Engineering a nanobody against a Bacteroidota acylphosphatase

The nanobody covers a patch of Bacteroidota acylphosphatase where a helix lies beside a strand. Hydrophobic side chains and small polar ones occupy the middle, with charged residues around the rim. All structures and outcomes described here are computed, and none has been measured in the laboratory.

Target sequence: MNSLTRAGITVSGRVQGVGFRMWVKHQARSLDLSGFVRNCPDGSVYVEAEGGKEHVMQLISLCSTGPERSQVVDISYSFMPPTGTPEFIIR

Starting nanobody: QVQLQESGGGLVQPGGSLRLSCAASGTDSESEFMGWYRQAPGKERELVASIYTESYANYAESVEGRFTISRDNVKNTLYLQMNSLKPEDTAMYYCRDFEWQSWGQGTQVTVSS

A model of the two together, with the target as the first chain:
């Protein structure tokens, strides 16, 4: 039985309207992660990702630069208790 | 606490190369996620490259193919090899440890035409 890791991730910059949320969903699912991604009113993108720690950290690393059309200015993350979420969705 | 010290900046002609180093000390010998940022005068600080472990490097589009991030876990040192430098690469370059959210004091890179 593997322990779950969950992280909350905030990505700022030119990250909305560039396909960021769909891209994150694709990456997260390929890494067997659950959680969600959403746009924030302040223009940032917020992600929660849950699964194996290595894969959570790989997703964070990928989000630090984002997809081709984006320009990431900053990324931050913090760990939180897992929830047992079964899928990764766009919210 | 993690302390970060950048070095290797300088003045270089367009097309030239520099290698930046970031020596880490304190409790960061186990930090696995680090990166390089840069800030030009009057602009926001931007992420240039990041690396998770020694294996998973990511780059800003503006530097991909020209810059290479790497790390040496024995020396506890992060590197940025910068090739084919352009005037727009002129900036203060900062090392960051994302796990402890620490910053270095920066090293200046100037690419003069």
């Amino acid at each position: 039985m593997n322990s779950l890791t969950r992280a909350g991730i905030t990505v700022s910059g030119r990250v909305q309207g560039v396909g960021f949320r769909m891209w994150v969903k694709h990456q997260a699912r390929s890494l067997d992660l659950s959680g969600f991604v959403r746009n924030c009113p302040d223009g940032s993108v917020y992600v929660e990702a849950e699964g194996g720690k290595e894969h959570v950290m790989q997703l964070i690393s990928l989000c630090s630069t984002g997809p081709e059309r984006s320009q990431v200015v900053d990324i931050s993350y913090s760990f939180m208790p897992p929830t047992g979420t079964p899928e990764f969705i766009i919210r | 606490q993690v302390q970060l010290q950048e070095s290797g900046g300088g003045l270089v002609q367009p097309g030239g190369s520099l290698r930046l180093s970031c020596a880490a000390s304190g409790t960061d010998s186990e930090s696995e996620f680090m990166g390089w940022y840069r800030q030009a005068p009057g602009k926001e600080r931007e992420l240039v490259a990041s690396i998770y472990t020694e294996s998973y490097a990511n780059y800003a589009e503006s530097v991909e193919g020209r810059f290479t991030i790497s790390r040496d876990n024995v020396k506890n040192t992060l590197y940025l090899q910068m090739n084919s430098l352009k005037p727009e690469d002129t900036a203060m370059y900062y090392c960051r440890d994302f796990e402890w959210q620490s910053w270095g004091q920066g090293t200046q890179v100037t690419v003069s035409s």

Numbering is sequential along each chain and follows no antibody scheme. Residues belong to the binder unless identified as the target's.

At the start, Phe33 of CDR1 bridges the target's helix and strand. CDR2 lines the helix with Ser50, Tyr52, Tyr56 and Asn58, while framework Tyr37 and CDR3 residues Arg96 and Phe98 meet the strand. Each mutant is built from, and compared with, the working design, meaning the best sequence so far.

1. Phe98Tyr/Glu99Met ranks worse than the starting design. In CDR3, Phe98 rests against target Ile75, and Glu99 grazes target Tyr77. The substitutions add a hydroxyl near a hydrophobic contact and remove a negative charge. The mutant has no reliable modelled pose, so neither change can be singled out.

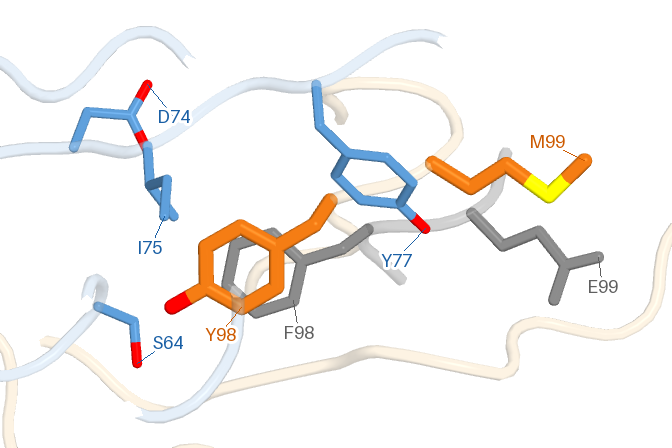
Phe98Tyr/Glu99Met near target Ile75 and Tyr77, with old side chains in gray, new ones in orange and target residues in blue. Each close-up shows one of several predicted models, with close polar atoms joined by dashes; a bond that most other predictions lack is treated as absent in the text.

2. With Phe33Tyr/Tyr52Lys, computed binding goes down. Phe33 sits among target Met57, Ile60, Ser61 and Tyr77, while Tyr52 hydrogen-bonds to target Glu54 and leans on target Met57. The mutant's placement is uncertain, but a hydroxyl may be unwelcome in the largely nonpolar surroundings of position 33.

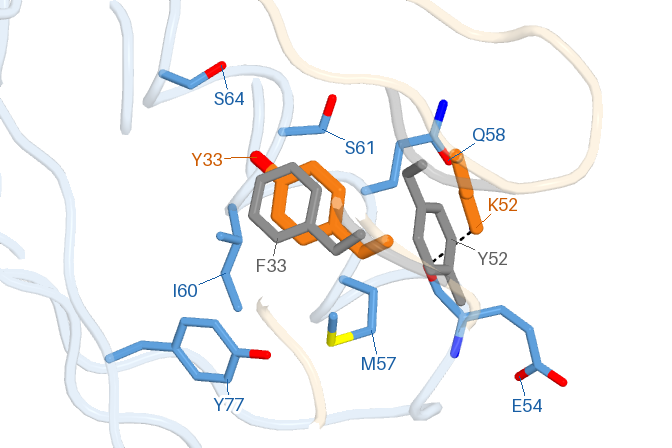
Phe33Tyr/Tyr52Lys with target Glu54, Met57, Ile60 and Tyr77.

3. Phe33Tyr/Arg96Gly is predicted to destabilize the complex. Arg96 forms a salt bridge with target Asp74, which glycine cannot supply. That loss, the added hydroxyl at position 33, or both could be responsible, and no dependable structure emerges to distinguish them.

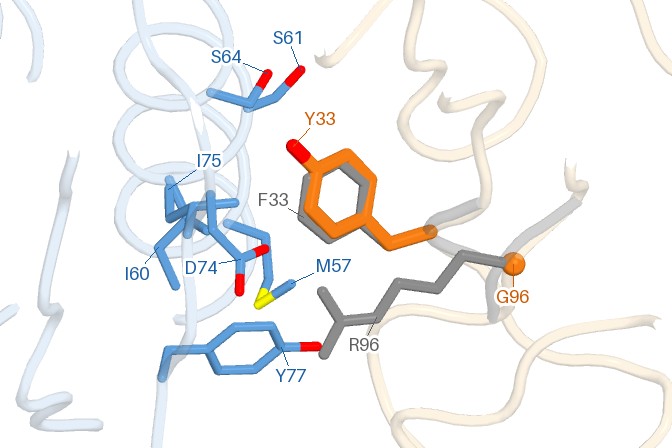
Phe33Tyr/Arg96Gly overlaid on the earlier pose, with target Met57, Ile60, Asp74 and Tyr77.

4. For Asn58Leu/Arg96Gln, predicted affinity decreases. Asn58 hydrogen-bonds to the side chain and backbone of target Ser61 and touches target Thr65. Leucine has similar bulk without the polar group, and neutral glutamine cannot preserve the salt bridge to target Asp74. Either might matter, though the new contacts are unresolved.

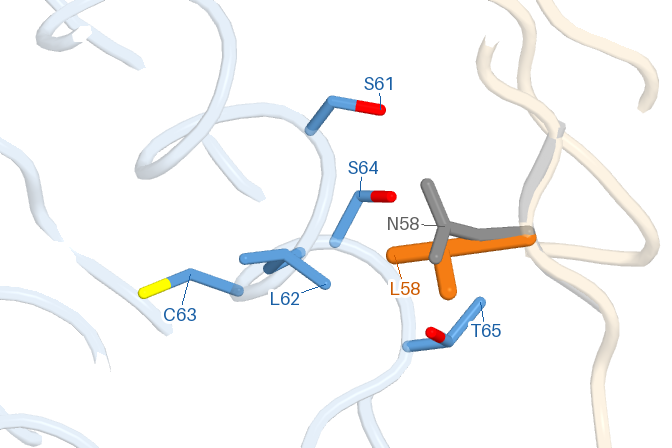
Asn58Leu superimposed on the earlier pose, with target Ser61, Leu62 and Thr65.

5. Ser50Gly/Tyr59Ile, both in CDR2, ranks worse. Ser50 makes a hydrogen bond to target Ser64, whereas Tyr59 only brushes target Thr65. Removing the serine hydroxyl and loosening the backbone is a plausible cost, but the mutant cannot be positioned well enough to confirm it.

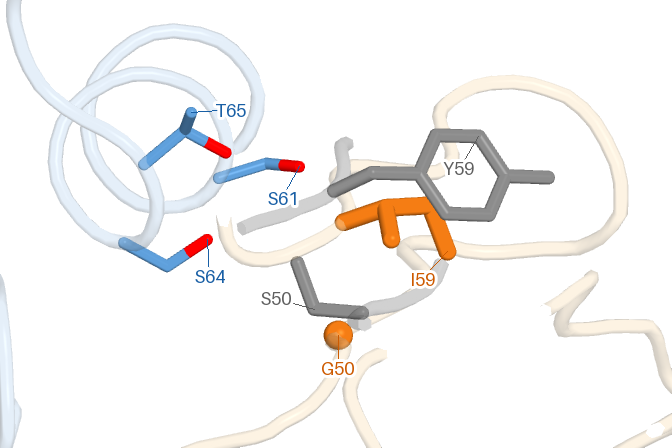
Ser50Gly/Tyr59Ile beside target Ser61, Ser64 and Thr65.

6. Under Tyr52Lys/Tyr56Gly, computed binding goes down. The two tyrosines cover target Glu54, Met57 and Gln58 along the helix. Lysine could in principle pair with the target glutamate, yet no convincing pose results. Removing both rings may leave too little surface against the helix.

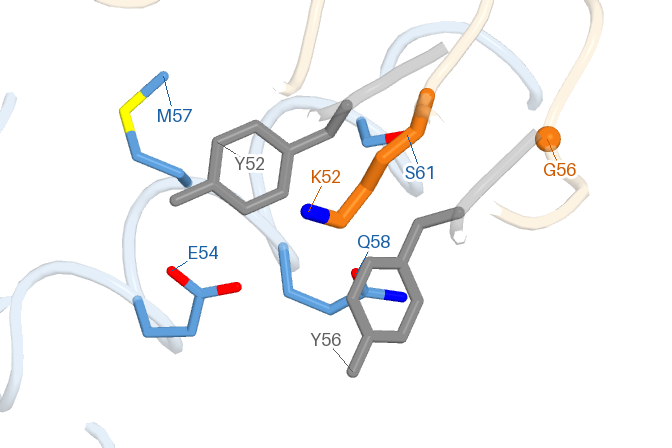
Tyr52Lys/Tyr56Gly with target Glu54, Met57 and Gln58.

7. With Glu30Ser/Tyr56Phe, predicted affinity increases, and the mutant becomes the working design. Tyr56 lies against target Gln58, and Phe56 extends that contact to target Ser61 and Leu62. Without its hydroxyl, the ring may settle more closely on the helix. Position 30 in CDR1 has no persistent contact before or after, although removing its charge could also contribute.

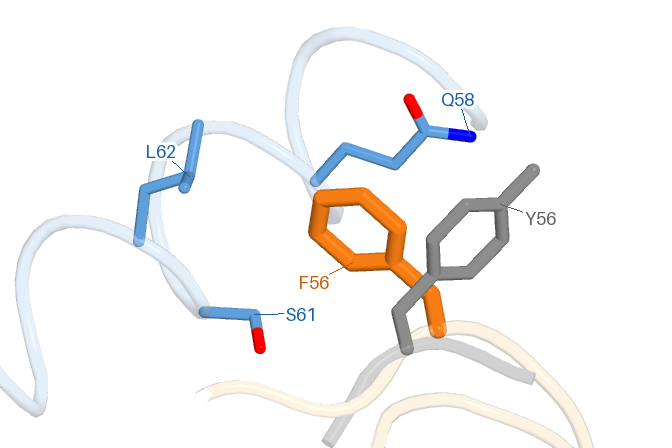
Tyr56Phe beside target Gln58, Ser61 and Leu62.

8. Tyr59Thr/Glu99Leu ranks worse than the new working design. Leu99 turns a glancing contact with target Tyr77 into real packing, joined by Phe98, and Tyr37 gains packing against target Asp74. On the helix, however, Thr59 loses touch with target Thr65, Tyr52 stops packing against target Glu54, and Asn58 leaves target Leu62. Gains on the strand appear to come at the expense of the helix.

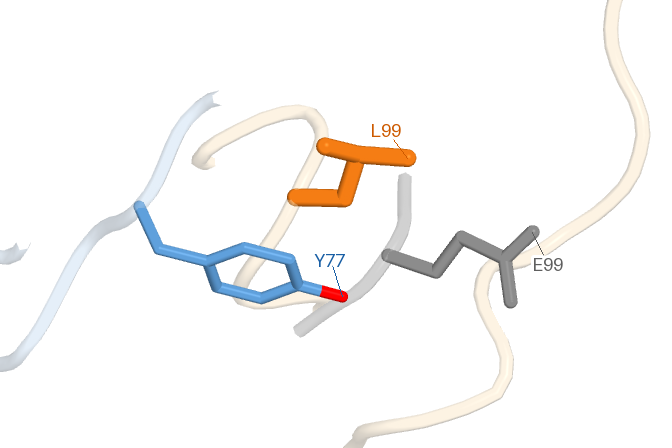
Glu99Leu next to target Tyr77.

9. Phe33Tyr/Phe56Met is predicted to destabilize the complex. It again puts a hydroxyl near target Met57 and Ile60, and it exchanges the flat ring over target Gln58, Ser61 and Leu62 for a flexible chain. Poorer packing at either site is possible, but the bound arrangement remains uncertain.

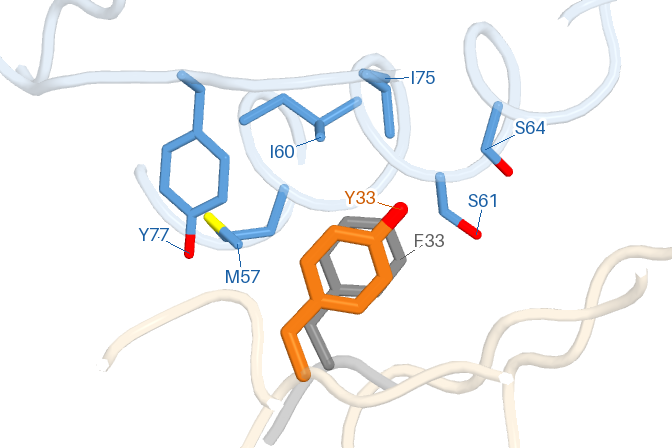
Phe33Tyr among target Met57, Ile60, Ser61 and Tyr77.

10. Phe33Leu/Tyr52Thr leaves computed binding about the same and is not carried forward. Leu33 gives up target Met57 and Ile60, keeps target Ser61 and Tyr77, and adds a backbone hydrogen bond to the latter. Thr52 retains target Met57 but loses target Glu54. Meanwhile, Glu32 of CDR1 forms a salt bridge with target Lys53 and reaches target Met57, which may offset the losses.

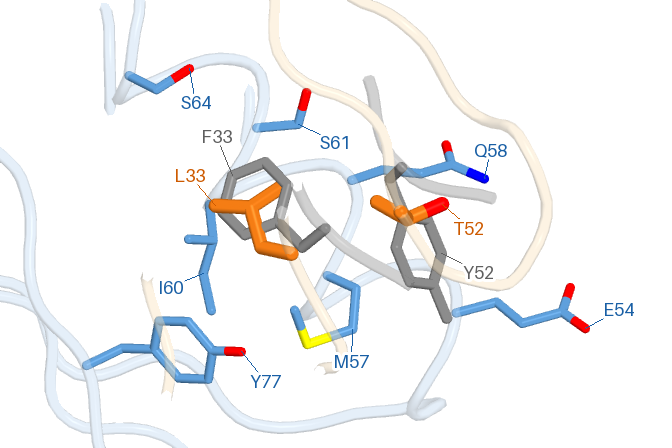
Phe33Leu/Tyr52Thr with target Glu54, Met57, Ser61 and Tyr77.

11. For Ser50Lys/Asn58Val, predicted affinity decreases sharply. In the working design, Ser50 hydrogen-bonds to target Ser61 and Ser64, and Asn58 also bonds to target Ser61. No trustworthy pose is found for the mutant. A long, charged lysine probably fits poorly so close to the helix, and valine's side chain offers no hydrogen bond.

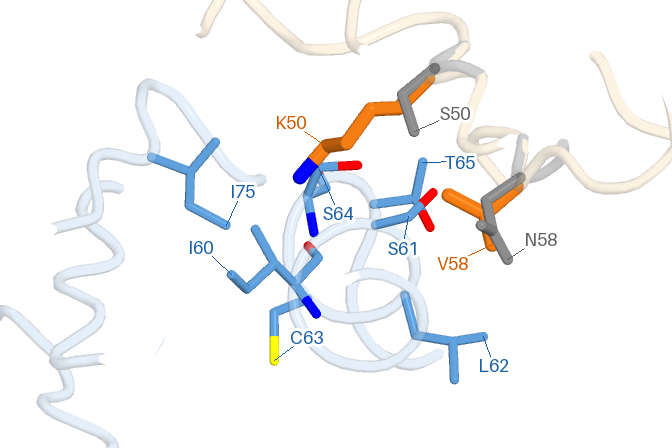
Ser50Lys/Asn58Val overlaid on the earlier pose, with target Ser61, Leu62, Ser64 and Thr65.

12. Ser50Tyr/Phe98Leu ranks far worse. Tyrosine keeps a hydroxyl at position 50 but carries it on a large ring, likely too bulky for the space beside target Ser61 and Ser64. Leucine also replaces the aromatic partner of target Ile75. With the mutant's geometry unsettled, crowding remains an inference.

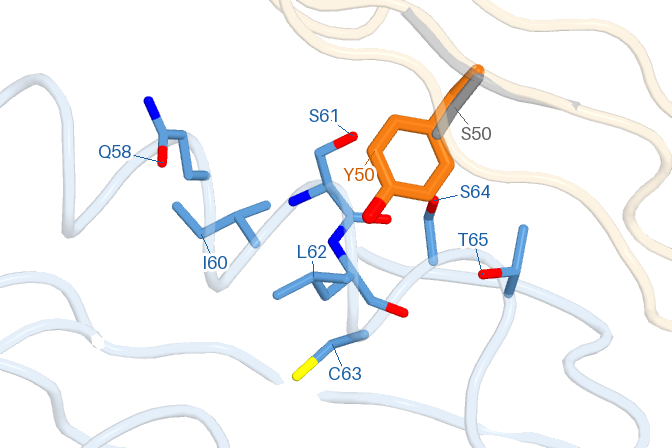
Ser50Tyr superimposed on the earlier pose, with target Ile60, Ser61 and Ser64.

13. With Phe33Leu/Asn58Ala, computed binding goes up greatly, and both substitutions join the working design. Leu33 keeps target Met57, Ile60 and Ser61 while releasing target Tyr77. Ala58 still touches target Leu62 but gives up target Thr65 and the hydrogen bond to target Ser61. Elsewhere, Glu32 pairs with target Lys53, and framework Arg45 meets target Val73 and hydrogen-bonds to its backbone. The two smaller side chains may together let the whole nanobody seat better.

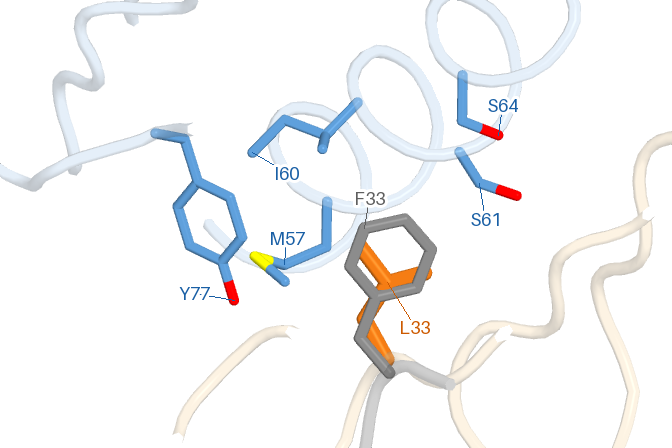
Phe33Leu among target Met57, Ile60, Ser61 and Tyr77.

14. Tyr52Gly/Phe56Met is predicted to destabilize the complex severely. Glycine leaves no side chain to meet target Glu54 and Met57, and methionine replaces the ring spanning target Gln58, Ser61 and Leu62. The new contacts cannot be assigned, but thinner coverage of the helix is a reasonable explanation.

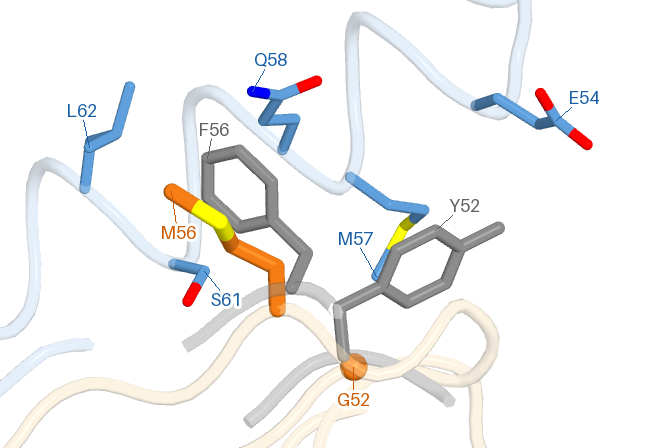
Tyr52Gly/Phe56Met with target Glu54, Met57, Gln58 and Leu62.

15. Under Leu33Asn/Phe56Gln, predicted affinity decreases steeply. Leu33 contacts target Met57 and Ile60, and Phe56 reaches target Leu62. Both become polar amides, which are costly to bury without hydrogen-bond partners. This may explain the result, although the model gives no firm placement.

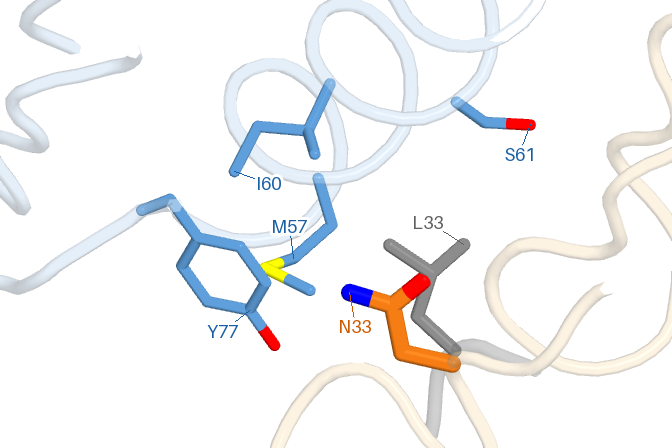
Leu33Asn overlaid on the earlier pose, with target Met57, Ile60, Ser61 and Tyr77.

16. Ile51Thr/Tyr52Asn ranks far worse. Ile51 of CDR2 scarcely reaches target Ser61, so its contacts explain little. This residue usually faces a nanobody's core, however, and threonine could weaken the loop's support. Asparagine may also be a poorer partner than tyrosine for target Met57. The mutant's pose is too uncertain to check either idea.

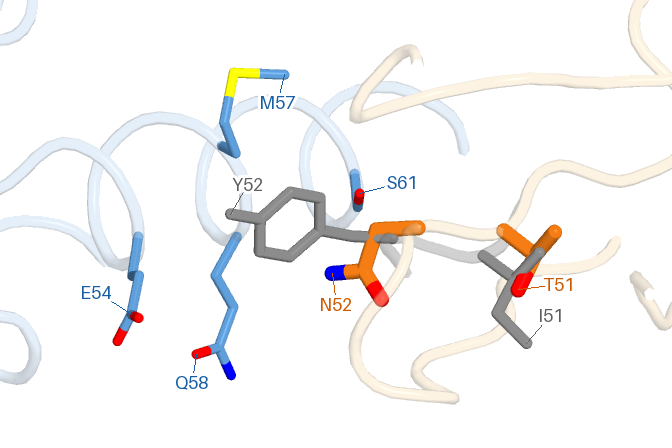
Ile51Thr/Tyr52Asn near target Glu54, Met57 and Ser61.

17. With Phe56Trp/Ala58Trp, computed binding goes down markedly. Phe56 and Ala58 both touch target Leu62, so the substitutions direct two very large side chains at the same stretch of helix. Overcrowding is a likely cause, though no well-defined complex is predicted.

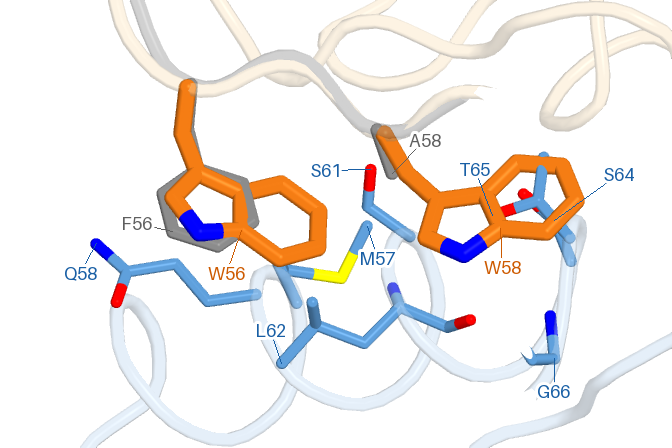
Phe56Trp/Ala58Trp superimposed on the earlier pose, with target Gln58, Ser61, Leu62 and Thr65.

18. Phe56Val/Tyr59Thr is predicted to destabilize the complex strongly. Valine is probably too short to span target Gln58, Ser61 and Leu62. Tyr59 now hydrogen-bonds through its backbone to target Thr65, and threonine could in principle do likewise. Without a reliable pose, the fate of that bond is unknown.

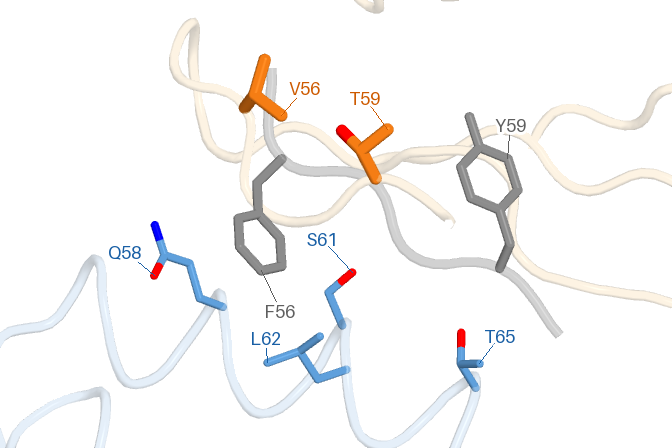
Phe56Val/Tyr59Thr beside target Gln58, Ser61, Leu62 and Thr65.

19. For Tyr52Thr/Glu54Asn, predicted affinity increases, and both substitutions are kept. Thr52 stays against target Met57 but loses the hydrogen bond and packing with target Glu54. The binder's own Glu54, in CDR2, has no lasting contact, while Asn54 just reaches that target glutamate. Glu32 gains contact with target Met57, and Leu33 with target Tyr77. Threonine may make room for CDR1, and asparagine may ease charge repulsion, but their effects are not separated.

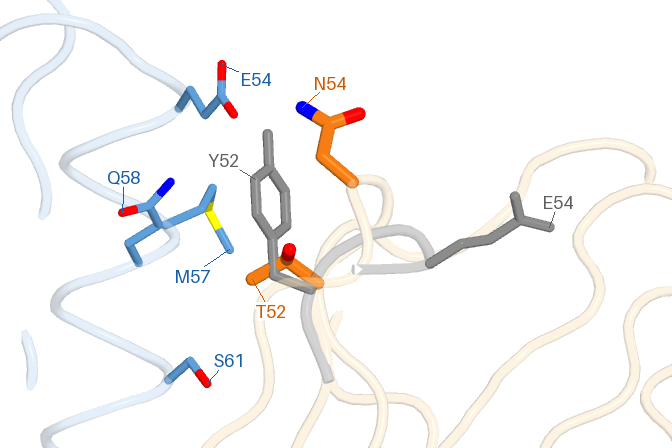
Tyr52Thr/Glu54Asn with target Glu54, Met57, Gln58 and Ser61.

The best design overall is Glu30Ser/Phe33Leu/Tyr52Thr/Glu54Asn/Tyr56Phe/Asn58Ala. It ranks far better than the starting nanobody, and its interface is predicted with confidence.

Final nanobody: QVQLQESGGGLVQPGGSLRLSCAASGTDSSSELMGWYRQAPGKERELVASITTNSFAAYAESVEGRFTISRDNVKNTLYLQMNSLKPEDTAMYYCRDFEWQSWGQGTQVTVSS

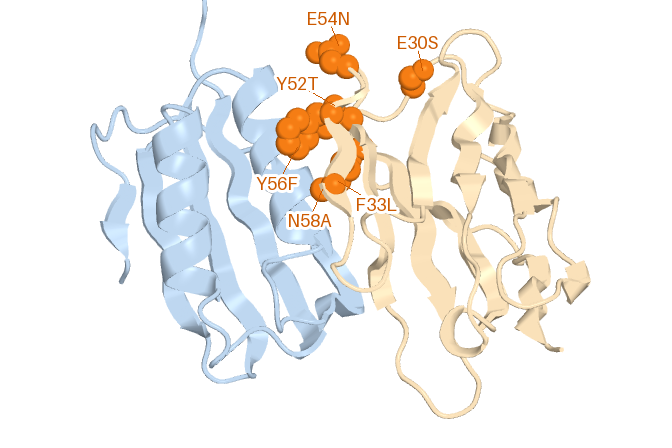
The whole final complex, with the target in pale blue, the binder in pale orange and side chains that differ from the start as orange spheres.

Along the target's helix, the predictions favor compact side chains alongside one flat, nonpolar ring. Leu33 fits against target Ser61 and Tyr77, Thr52 against target Met57, and Ala58 against target Leu62, while Phe56 spans target Gln58, Ser61 and Leu62. Position 50 suits a small hydroxyl-bearing residue that can hydrogen-bond to target Ser61 and Ser64. The original side-chain hydrogen bonds at positions 52 and 58 appear dispensable.

Around this center, the favored design matches charges, pairing Glu32 with target Lys53 and Arg96 with target Asp74, and keeps position 54 neutral near target Glu54. On the strand, Tyr37 hydrogen-bonds to target Asp74 and Phe98 covers target Ile75. Backbone hydrogen bonds link framework Leu47 to target Val72 and Tyr59 to target Thr65.

Because every mutant carries two substitutions, advice on single positions is an inference. Within that limit, the predictions disfavor tyrosine or asparagine at 33, glycine or bulky residues at 50, lysine, glycine or asparagine at 52, replacing Phe56, hydrophobic residues larger than alanine at 58, and losing the positive charge at 96.